# Design review: an antibody Fv against rhodanese

The target is rhodanese from Alphaproteobacteria: MTKTIKEMLEEANTVVPVISPQDAFDLQKQGALIIDTREIEEVKKSGKVKGAYHIPRGLIEFQNKITNPNGIEDFSPENTIILYCAAGGRAALAGKALNDLGFNSVFNLGGFNDWTSANLPIEKED

The starting Fv, with heavy (HC) and light (LC) chains each numbered sequentially: VH: QVQLVQSGAEVKKPGSSVKVSCKASGYTLTVDHMHWVRQAPGQGLEWIGVIFPRYGSTAYNQKFKGRATITADKSTSTAYMELSSLRSEDTAVYYCARPVIVPDHAVLVINVWGQGTLVTVSS VL: QIQLTQSPSSLSASVGDRVTITCSASSSVKNLYWYQQKPGKAPKAWIYKASYLLSGVPSRFSGSGSGTDYTLTISSLQPEDFATYYCQQETNGIYTFGGGTKVEIK

Co-folded model of the target and the binder:
């Protein structure tokens, strides 16, 4: 039995709620970790959400404190994790993987352009 | 801040369908969740389902799968719930509701409610 | 899909009494909520994550439990606590309500 990508995303979105950029910003101010799941070339071109960690989708399962004791301090199951990518699909799938690993508070912010369209702060490497 | 305004009461015959609307004032539905909940007279609350407008994803209470259809119109900030093959036991007040994030624990809590729409199904 | 059973379906108690309402799930739940509803009004969220009070909820209310068994307690019932209380769960994006408990003051 095979699934389409649409079915995979719908399943992921059932367990990883999509929230607004403003809600994500408010949660970040209270200690939530925002993760940019895009490839490095995308981040270099556009910048990223201010204060976000960059962890490509393919590394999400391996850089957190459940699977890696030396992982990023705030990337732990007791924290809130908010993911984004270019359009939200990679973030949805990554979020489902984190939910399966035992993270209890995982959200999908959608795409980087949603954040910038809300006039929220970014950081850029020049 | 956010208000949810629902369409007016409806009287329907068994076997027909009803479509209740819910307009969010001042906000789009592209990133906002919208839940639907009903309550028959003198009875408890029943969750019908939710739409996540960003991707158009929906989830339904198994009881209503096949009869309920939840949709959203981004251009008008309006969500809809359609219930088909109506029966007398579908007589209820139908609410739209939206979650808020409680910051202390980053939890979604359904706590912004529309005024309710009475749907009466009678022969 | 997870079913919630509330007990009792109704109760009568005097002002000052300790009131306990139970909510039992058919399997473990991810998030457990309590709602208060007064006649003719939409429900209000009261407790989230089993034990945390929403802003403005009086401290005489408390919630406890995990897995499948949850309770709502009112330590000293007040006249304004006359209402119906519902538990609600969320697991993997699917929500269900308990049948409700009507609290009447003698």
């Amino acid at each position: 039995m095979t699934k389409t990508i649409k079915e995979m995303l719908e399943e992921a979105n059932t367990v990883v709620p999509v929230i607004s950029p403003q809600d994500a910003f408010d949660l970040q101010k209270q200690g939530a970790l925002i993760i940019d799941t895009r490839e490095i070339e995308e981040v270099k071109k556009s910048g990223k959400v201010k204060g976000a960690y960059h962890i490509p989708r393919g590394l999400i399962e391996f850089q957190n404190k459940i699977t890696n004791p030396n992982g990023i301090e705030d990337f732990s199951p007791e924290n809130t994790i908010i993911l984004y990518c270019a359009a939200g699909g990679r973030a949805a799938l990554a979020g489902k993987a984190l939910n399966d690993l035992g993270f209890n508070s995982v959200f999908n912010l959608g795409g980087f352009n949603d954040w910038t369209s809300a006039n929220l702060p970014i950081e850029k490497e020049d | 801040q956010v208000q949810l305004v629902q369409s007016g009461a409806e009287v329907k015959k068994p076997g027909s369908s009803v479509k209740v609307s819910c307009k969010a004032s001042g906000y789009t539905l592209t990133v906002d969740h919208m839940h639907w909940v009903r309550q028959a007279p003198g009875q408890g609350l029943e969750w019908i389902g939710v739409i996540f407008p960003r991707y158009g994803s929906t989830a339904y209470n198994q009881k209503f799968k096949g009869r309920a259809t939840i949709t959203a119109d981004k251009s008008t900030s309006t969500a809809y719930m359609e219930l088909s093959s109506l029966r007398s036991e579908d007589t209820a007040v139908y609410y739209c509701a939206r979650p808020v994030i409680v910051p202390d624990h980053a939890v979604l809590v359904i706590n912004v409610w529309g005024q309710g729409t009475l749907v009466t199904v009678s022969s | 899909q997870i079913q919630l059973t509330q007990s009792p379906s109704s109760l009568s108690a005097s002002v000052g009494d300790r009131v306990t309402i139970t909510c039992s799930a058919s399997s473990s739940v991810k998030n457990l909520y309590w709602y208060q509803q007064k006649p003719g009004k939409a429900p209000k969220a009261w407790i989230y994550k089993a034990s945390y009070l929403l802003s403005g909820v009086p401290s005489r209310f408390s919630g406890s439990g995990s897995g499948t068994d949850y309770t709502l307690t009112i330590s000293s019932l007040q006249p304004e606590d006359f209402a119906t209380y519902y538990c609600q769960q969320e697991t993997n994006g699917i929500y269900t309500f308990g049948g409700g408990t009507k609290v009447e003051i003698k």

All structures and binding outcomes here are computational estimates, and none has been measured.

## 1. HC p.Tyr55Leu

HC p.Tyr55Leu, in CDR-H2, is predicted to weaken binding greatly. The tyrosine lies against target Asn13, Val18 and Gly88 and hydrogen-bonds to the Ala87 backbone. The leucine variant has no reliable pose, but a branched side chain probably covers this surface less well than a flat ring.

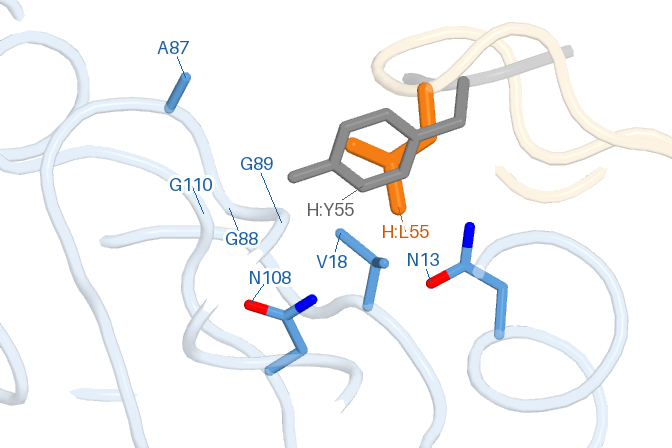
HC p.Tyr55Leu, with the old side chain gray, the new one orange, and target residues including Asn13, Val18, Ala87 and Gly88 blue. Throughout, dashed lines are the polar contacts of just the one model drawn; a bond that most other predictions lack is treated as absent in the text.

## 2. LC p.Lys30Ser

With LC p.Lys30Ser, in CDR-L1, predicted affinity decreases sharply. The lysine only grazes target Val15, Asn99 and Asn104, yet the serine variant cannot be placed with confidence. Such light contacts do not explain so large a loss.

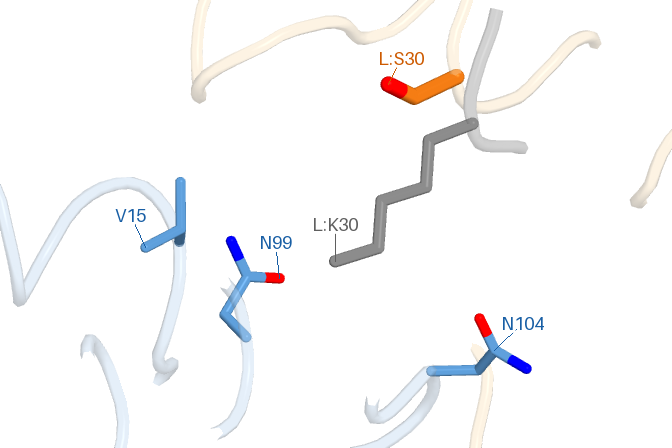
LC p.Lys30Ser beside target Val15, Asn99 and Asn104.

## 3. HC p.Tyr55Thr

Predicted binding is much weaker with HC p.Tyr55Thr, and the pose is uncertain. Threonine keeps a hydroxyl but is probably too short to reach the target's Ala87 backbone or span Asn13, Val18 and Gly88. As with leucine, the missing ring is a likely cause.

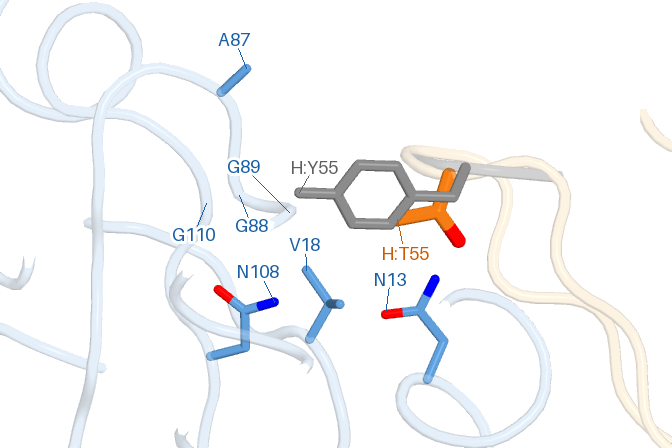
HC p.Tyr55Thr near target Asn13, Val18, Ala87 and Gly88.

## 4. HC p.Asp32Tyr/p.Arg54Tyr/p.Ile101Leu

HC p.Asp32Tyr/p.Arg54Tyr/p.Ile101Leu leaves predicted affinity about unchanged, so the starting design remains the incumbent. In CDR-H1, Asp32 has no steady partner, whereas Tyr32 meets target Ile19 and Ser20 and hydrogen-bonds to Ser20 and Asp23. In CDR-H3, Leu101 exchanges target Ile19 for Leu27.

HC Tyr54 keeps the arginine's hydrogen bond to the target's Ala87 backbone but loses its Val18 contact and its salt bridge to Asp114. Gains and losses may cancel.

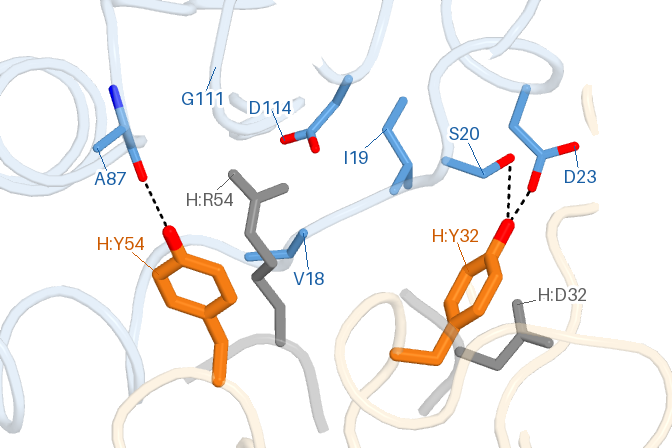
HC p.Asp32Tyr/p.Arg54Tyr with target Ser20, Asp23, Ala87 and Asp114.

## 5. HC p.Ala106Met/LC p.Gly93Thr

HC p.Ala106Met/LC p.Gly93Thr is predicted to weaken binding severely. Ala106, in CDR-H3, rests against target Leu27 and Thr80, with its backbone hydrogen-bonded to Ser105. Gly93, in CDR-L3, pairs its backbone with that of target Thr14. No dependable pose emerges. Added bulk may obstruct either close approach, but neither substitution is tested alone.

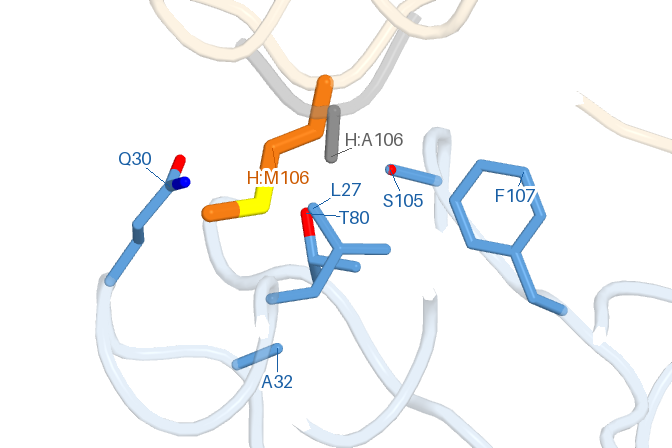
HC p.Ala106Met among target Leu27, Thr80, Ser105 and Phe107.

## 6. HC p.Ile101Leu

On its own, HC p.Ile101Leu is predicted to strengthen binding, and this variant becomes the incumbent. The side chain stays against target Asp23 and shifts from Ile19 to Leu27, while HC Ala106 gains contact with target Phe107. Moving the branch one carbon outward may fit the helix surface formed by Asp23 and Leu27 more closely.

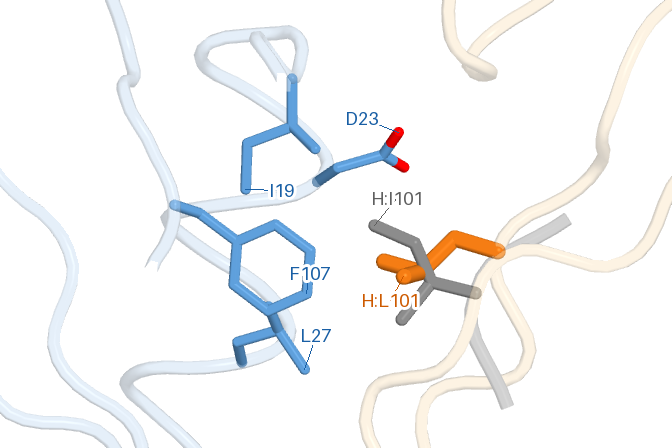
HC p.Ile101Leu with target Ile19, Asp23, Leu27 and Phe107.

## 7. HC p.Phe52Trp/p.Ser57Asp/p.Ala106Phe

Predicted affinity decreases steeply with HC p.Phe52Trp/p.Ser57Asp/p.Ala106Phe. In the incumbent, HC Phe52 skims target Asn13 and Thr14, HC Ser57 hydrogen-bonds to Asn13, and HC Ala106 sits against target Thr80 and Phe107. The variant's placement is unreliable. The larger rings may crowd the interface, or the aspartate may be repelled by target Glu10.

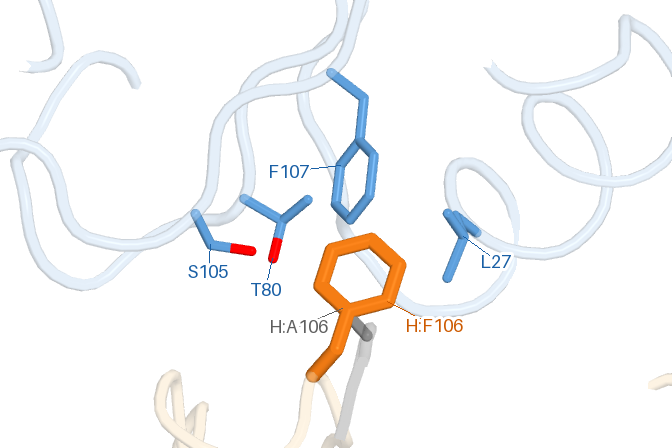
HC p.Ala106Phe beside target Leu27, Thr80, Ser105 and Phe107.

## 8. HC p.Val31Ser

Predicted binding is stronger with HC p.Val31Ser, which is carried forward. This CDR-H1 valine only brushes target Val18, Ile19, Ser20 and Asp23, and serine makes no persistent contact, so the contacts do not explain the gain. A polar residue may simply suit this marginal position.

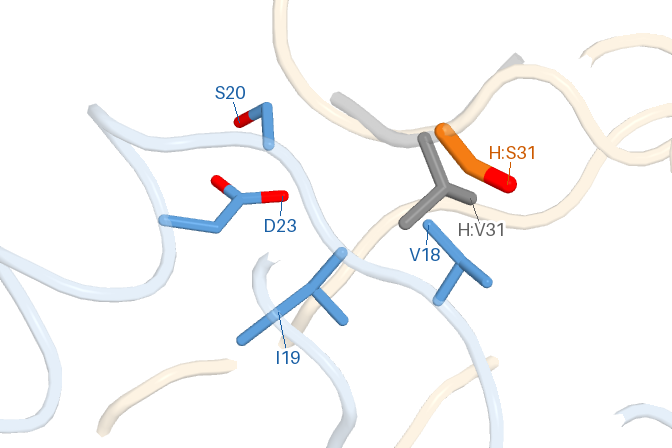
HC p.Val31Ser near target Val18, Ile19, Ser20 and Asp23.

## 9. HC p.Leu101Asn

HC p.Leu101Asn greatly decreases predicted affinity. Leucine lies against target Asp23 and Leu27, while the asparagine variant has no trustworthy pose. The two side chains are similar in shape, which suggests that this site depends on nonpolar surface and would leave an amide poorly satisfied.

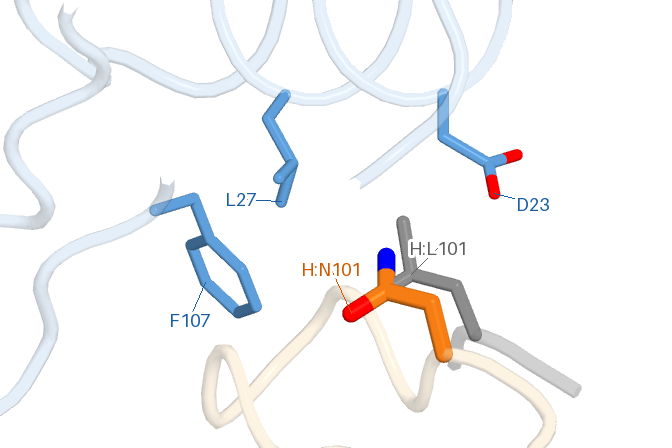
HC p.Leu101Asn with target Asp23, Leu27 and Phe107.

## 10. HC p.Leu29Tyr/p.Ser57Leu

HC p.Leu29Tyr/p.Ser57Leu is predicted to weaken binding. HC Leu29 scarcely reaches target Ser20, whereas tyrosine lies against Ser20 and Gln22. HC Ser57 contacts target Glu10 in this incumbent, and leucine adds Asn13. The wider contacts do not account for the loss, though covering polar groups with leucine could carry a cost.

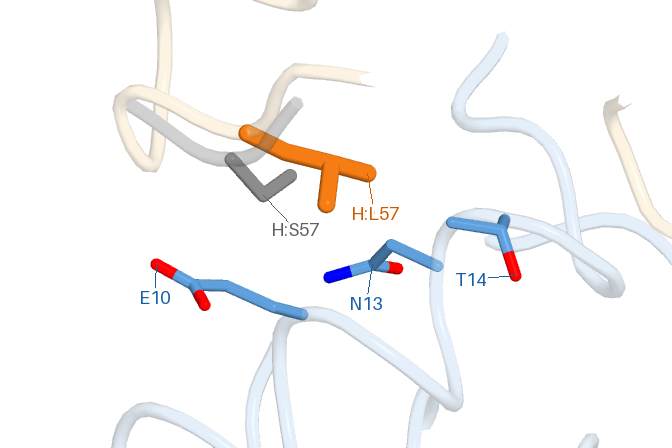
HC p.Ser57Leu beside target Glu10, Asn13 and Thr14.

## 11. HC p.Asp32Tyr/p.Tyr55Phe

Predicted affinity increases with HC p.Asp32Tyr/p.Tyr55Phe, and both substitutions enter the incumbent. HC Tyr32 replaces an unengaged aspartate and again hydrogen-bonds to target Ser20 and Asp23, also removing a negative charge near Asp23. HC Phe55 keeps target Asn13 and Gly88 and trades Val18 for Gly89, so the hydroxyl appears dispensable.

Elsewhere, HC Ser57 regains its hydrogen bond to target Asn13, HC Ser31 meets Ser20, and HC Leu108 meets Ile19. The gain belongs to the pair of substitutions.

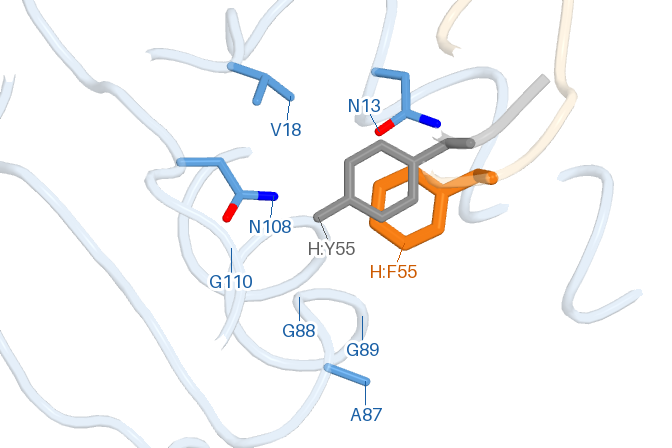
HC p.Tyr55Phe among target Asn13, Val18, Gly88 and Gly89.

## 12. HC p.Tyr32Arg

With HC p.Tyr32Arg, predicted binding is far weaker. Tyrosine rests on target Ser20 and hydrogen-bonds to it and Asp23, and the arginine variant cannot be positioned reliably. Although arginine might seem a natural partner for Asp23, a rigid ring presenting a hydroxyl probably fits the local geometry better.

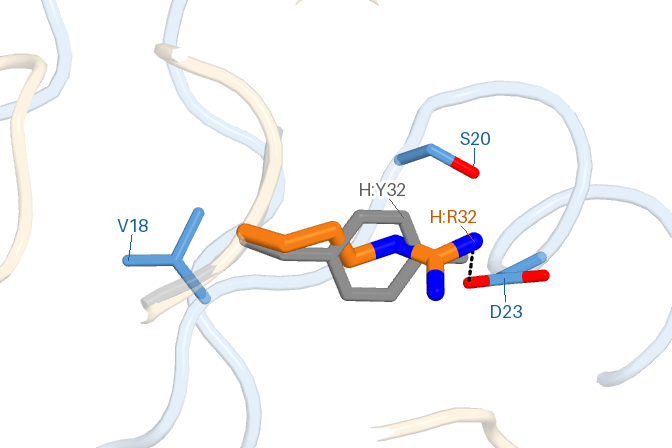
HC p.Tyr32Arg near target Val18, Ser20 and Asp23.

## 13. HC p.Ala59Ser/LC p.Lys30His

HC p.Ala59Ser/LC p.Lys30His decreases predicted affinity. HC residue 59 stays in marginal contact with target Thr14, and the faint contact of LC residue 30 moves from target Val15 to Asn104. HC Phe55 also loses its contact with target Asn13, which may contribute. The result echoes the earlier replacement of LC Lys30, although this variant does not isolate it.

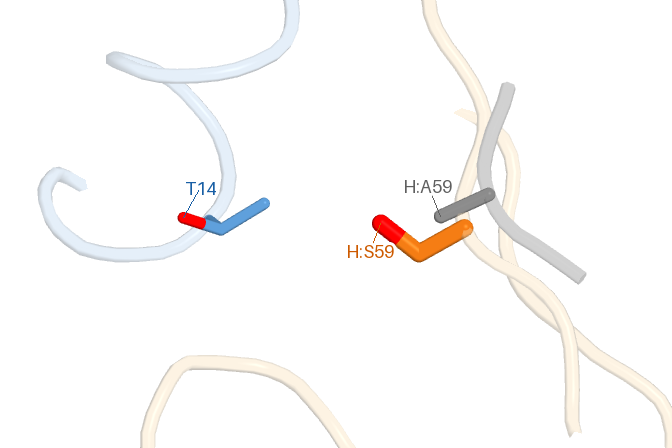
HC p.Ala59Ser beside target Thr14.

## 14. HC p.Ser31Gln/p.Phe52Asn/p.Asp104Arg

HC p.Ser31Gln/p.Phe52Asn/p.Asp104Arg is predicted to strengthen binding greatly, and the variant becomes the incumbent. HC Phe52 lies against target Asn13 and Thr14, whereas the smaller Asn52 contacts Asn13 and hydrogen-bonds to its backbone. HC His33 and Ala59 now settle against Thr14, and HC Ser57 against Asn13, suggesting a closer fit to this target helix.

HC Gln31 contacts target Ser20 as serine does, and HC Arg104, like aspartate, only grazes target Gln30. The visible changes center on position 52, but any of the three substitutions may contribute.

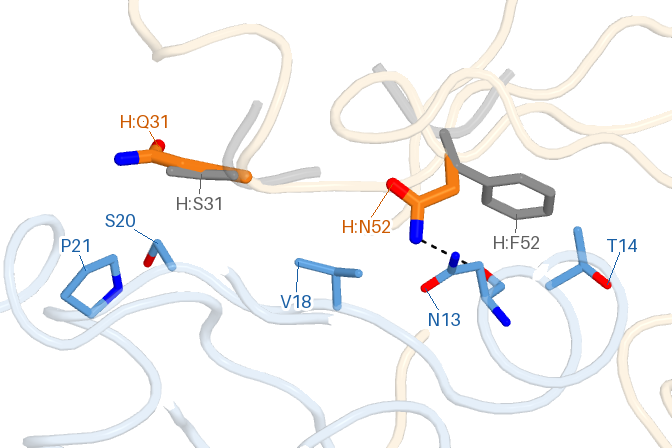
HC p.Ser31Gln/p.Phe52Asn with target Asn13, Thr14, Val18 and Ser20.

## 15. HC p.Asn52Thr/p.Ser57Asn/p.Ala106Trp

Predicted binding is much weaker with HC p.Asn52Thr/p.Ser57Asn/p.Ala106Trp. HC Trp106 keeps target Leu27 and Thr80 and adds a hydrogen bond to Gln30. However, HC Thr52 shifts to target Val18, and HC positions 33, 52 and 57 all lose their hydrogen bonds to target Asn13. Losing that network plausibly outweighs the added contacts.

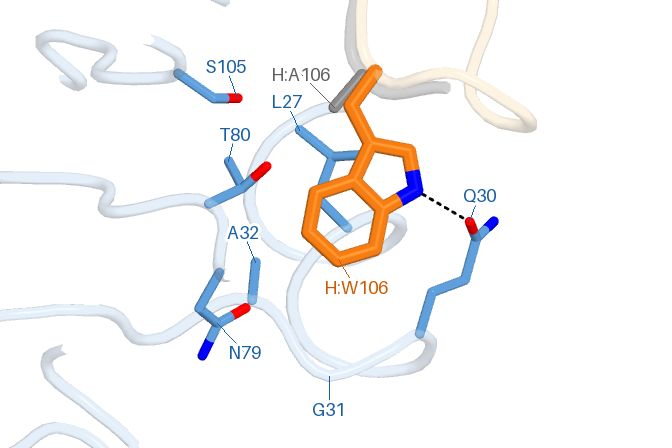
HC p.Ala106Trp among target Leu27, Gln30, Thr80 and Ser105.

## 16. HC p.Thr30Leu/p.Ala59Phe

HC p.Thr30Leu/p.Ala59Phe is predicted to weaken binding. HC residue 30 remains peripheral, now brushing target Asp114 as well as Val18, and HC Phe59 meets target Thr14 as alanine does. HC His33 and Asn52 lose their hydrogen bonds to the target's Asn13 backbone, though Asn52 bonds to its side chain instead. His33 also loses Thr14, so the new ring may be displacing the helix.

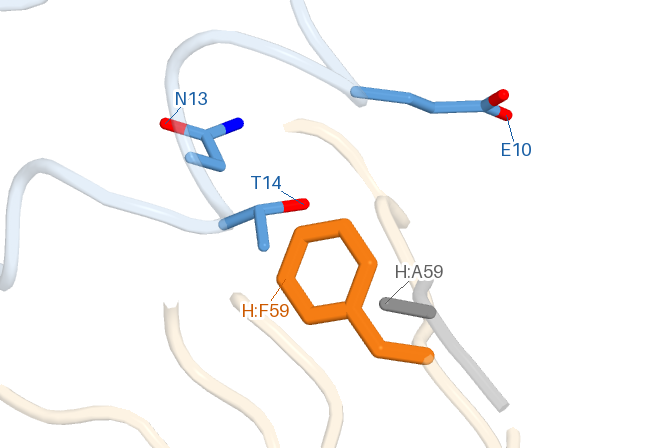
HC p.Ala59Phe near target Glu10, Asn13 and Thr14.

## The final design and what the target favors

Variant 14 is the best overall, with a confidently modelled interface and far stronger predicted binding than the start. It carries HC p.Val31Gln/p.Asp32Tyr/p.Phe52Asn/p.Tyr55Phe/p.Ile101Leu/p.Asp104Arg and an unchanged LC.

Its sequence is: VH: QVQLVQSGAEVKKPGSSVKVSCKASGYTLTQYHMHWVRQAPGQGLEWIGVINPRFGSTAYNQKFKGRATITADKSTSTAYMELSSLRSEDTAVYYCARPVLVPRHAVLVINVWGQGTLVTVSS VL: QIQLTQSPSSLSASVGDRVTITCSASSSVKNLYWYQQKPGKAPKAWIYKASYLLSGVPSRFSGSGSGTDYTLTISSLQPEDFATYYCQQETNGIYTFGGGTKVEIK

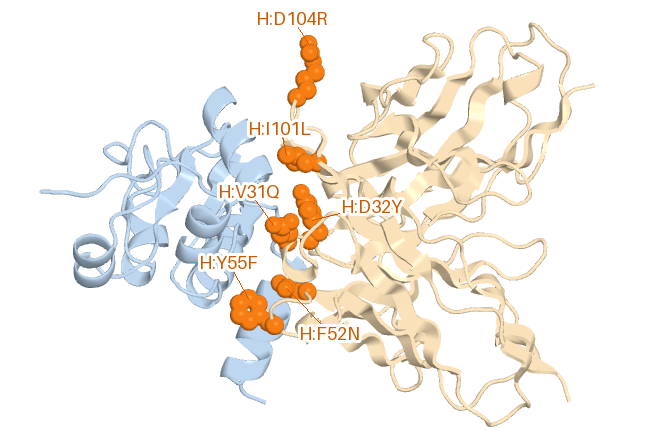
The final complex, with the target pale blue, the binder pale orange, and side chains that differ from the start as orange spheres.

Around target Asn13, the predictions favor hydrogen-bonding side chains: HC His33 and Asn52 bond to its backbone, HC Ser57 to its side chain, and a small HC Ala59 sits against neighboring Thr14. They favor an aromatic ring at HC 55, against target Asn13 and Gly88, and tyrosine at HC 32 for target Ser20 and Asp23. HC Arg54 supplies a salt bridge to target Asp114 and seems worth keeping, although it is never varied alone.

CDR-H3 provides a largely nonpolar surface, with Leu101 against target Asp23 and Leu27, Ala106 against Leu27 and Thr80, and Leu108 against Pro17, Ile19 and Phe107. The predictions also favor retaining LC Lys30, which joins LC Asn92 in hydrogen-bonding to target Asn99 in the final model.

They disfavor leucine or threonine at HC 55, asparagine at HC 101, arginine at HC 32 and serine at LC 30. Bulk at HC 59 or 106 and replacement of HC Ser57 also accompany weaker predicted binding, though these are tested only in combinations. Extra contact appears to be a poor trade when it costs the hydrogen bonds to the target's Asn13 backbone.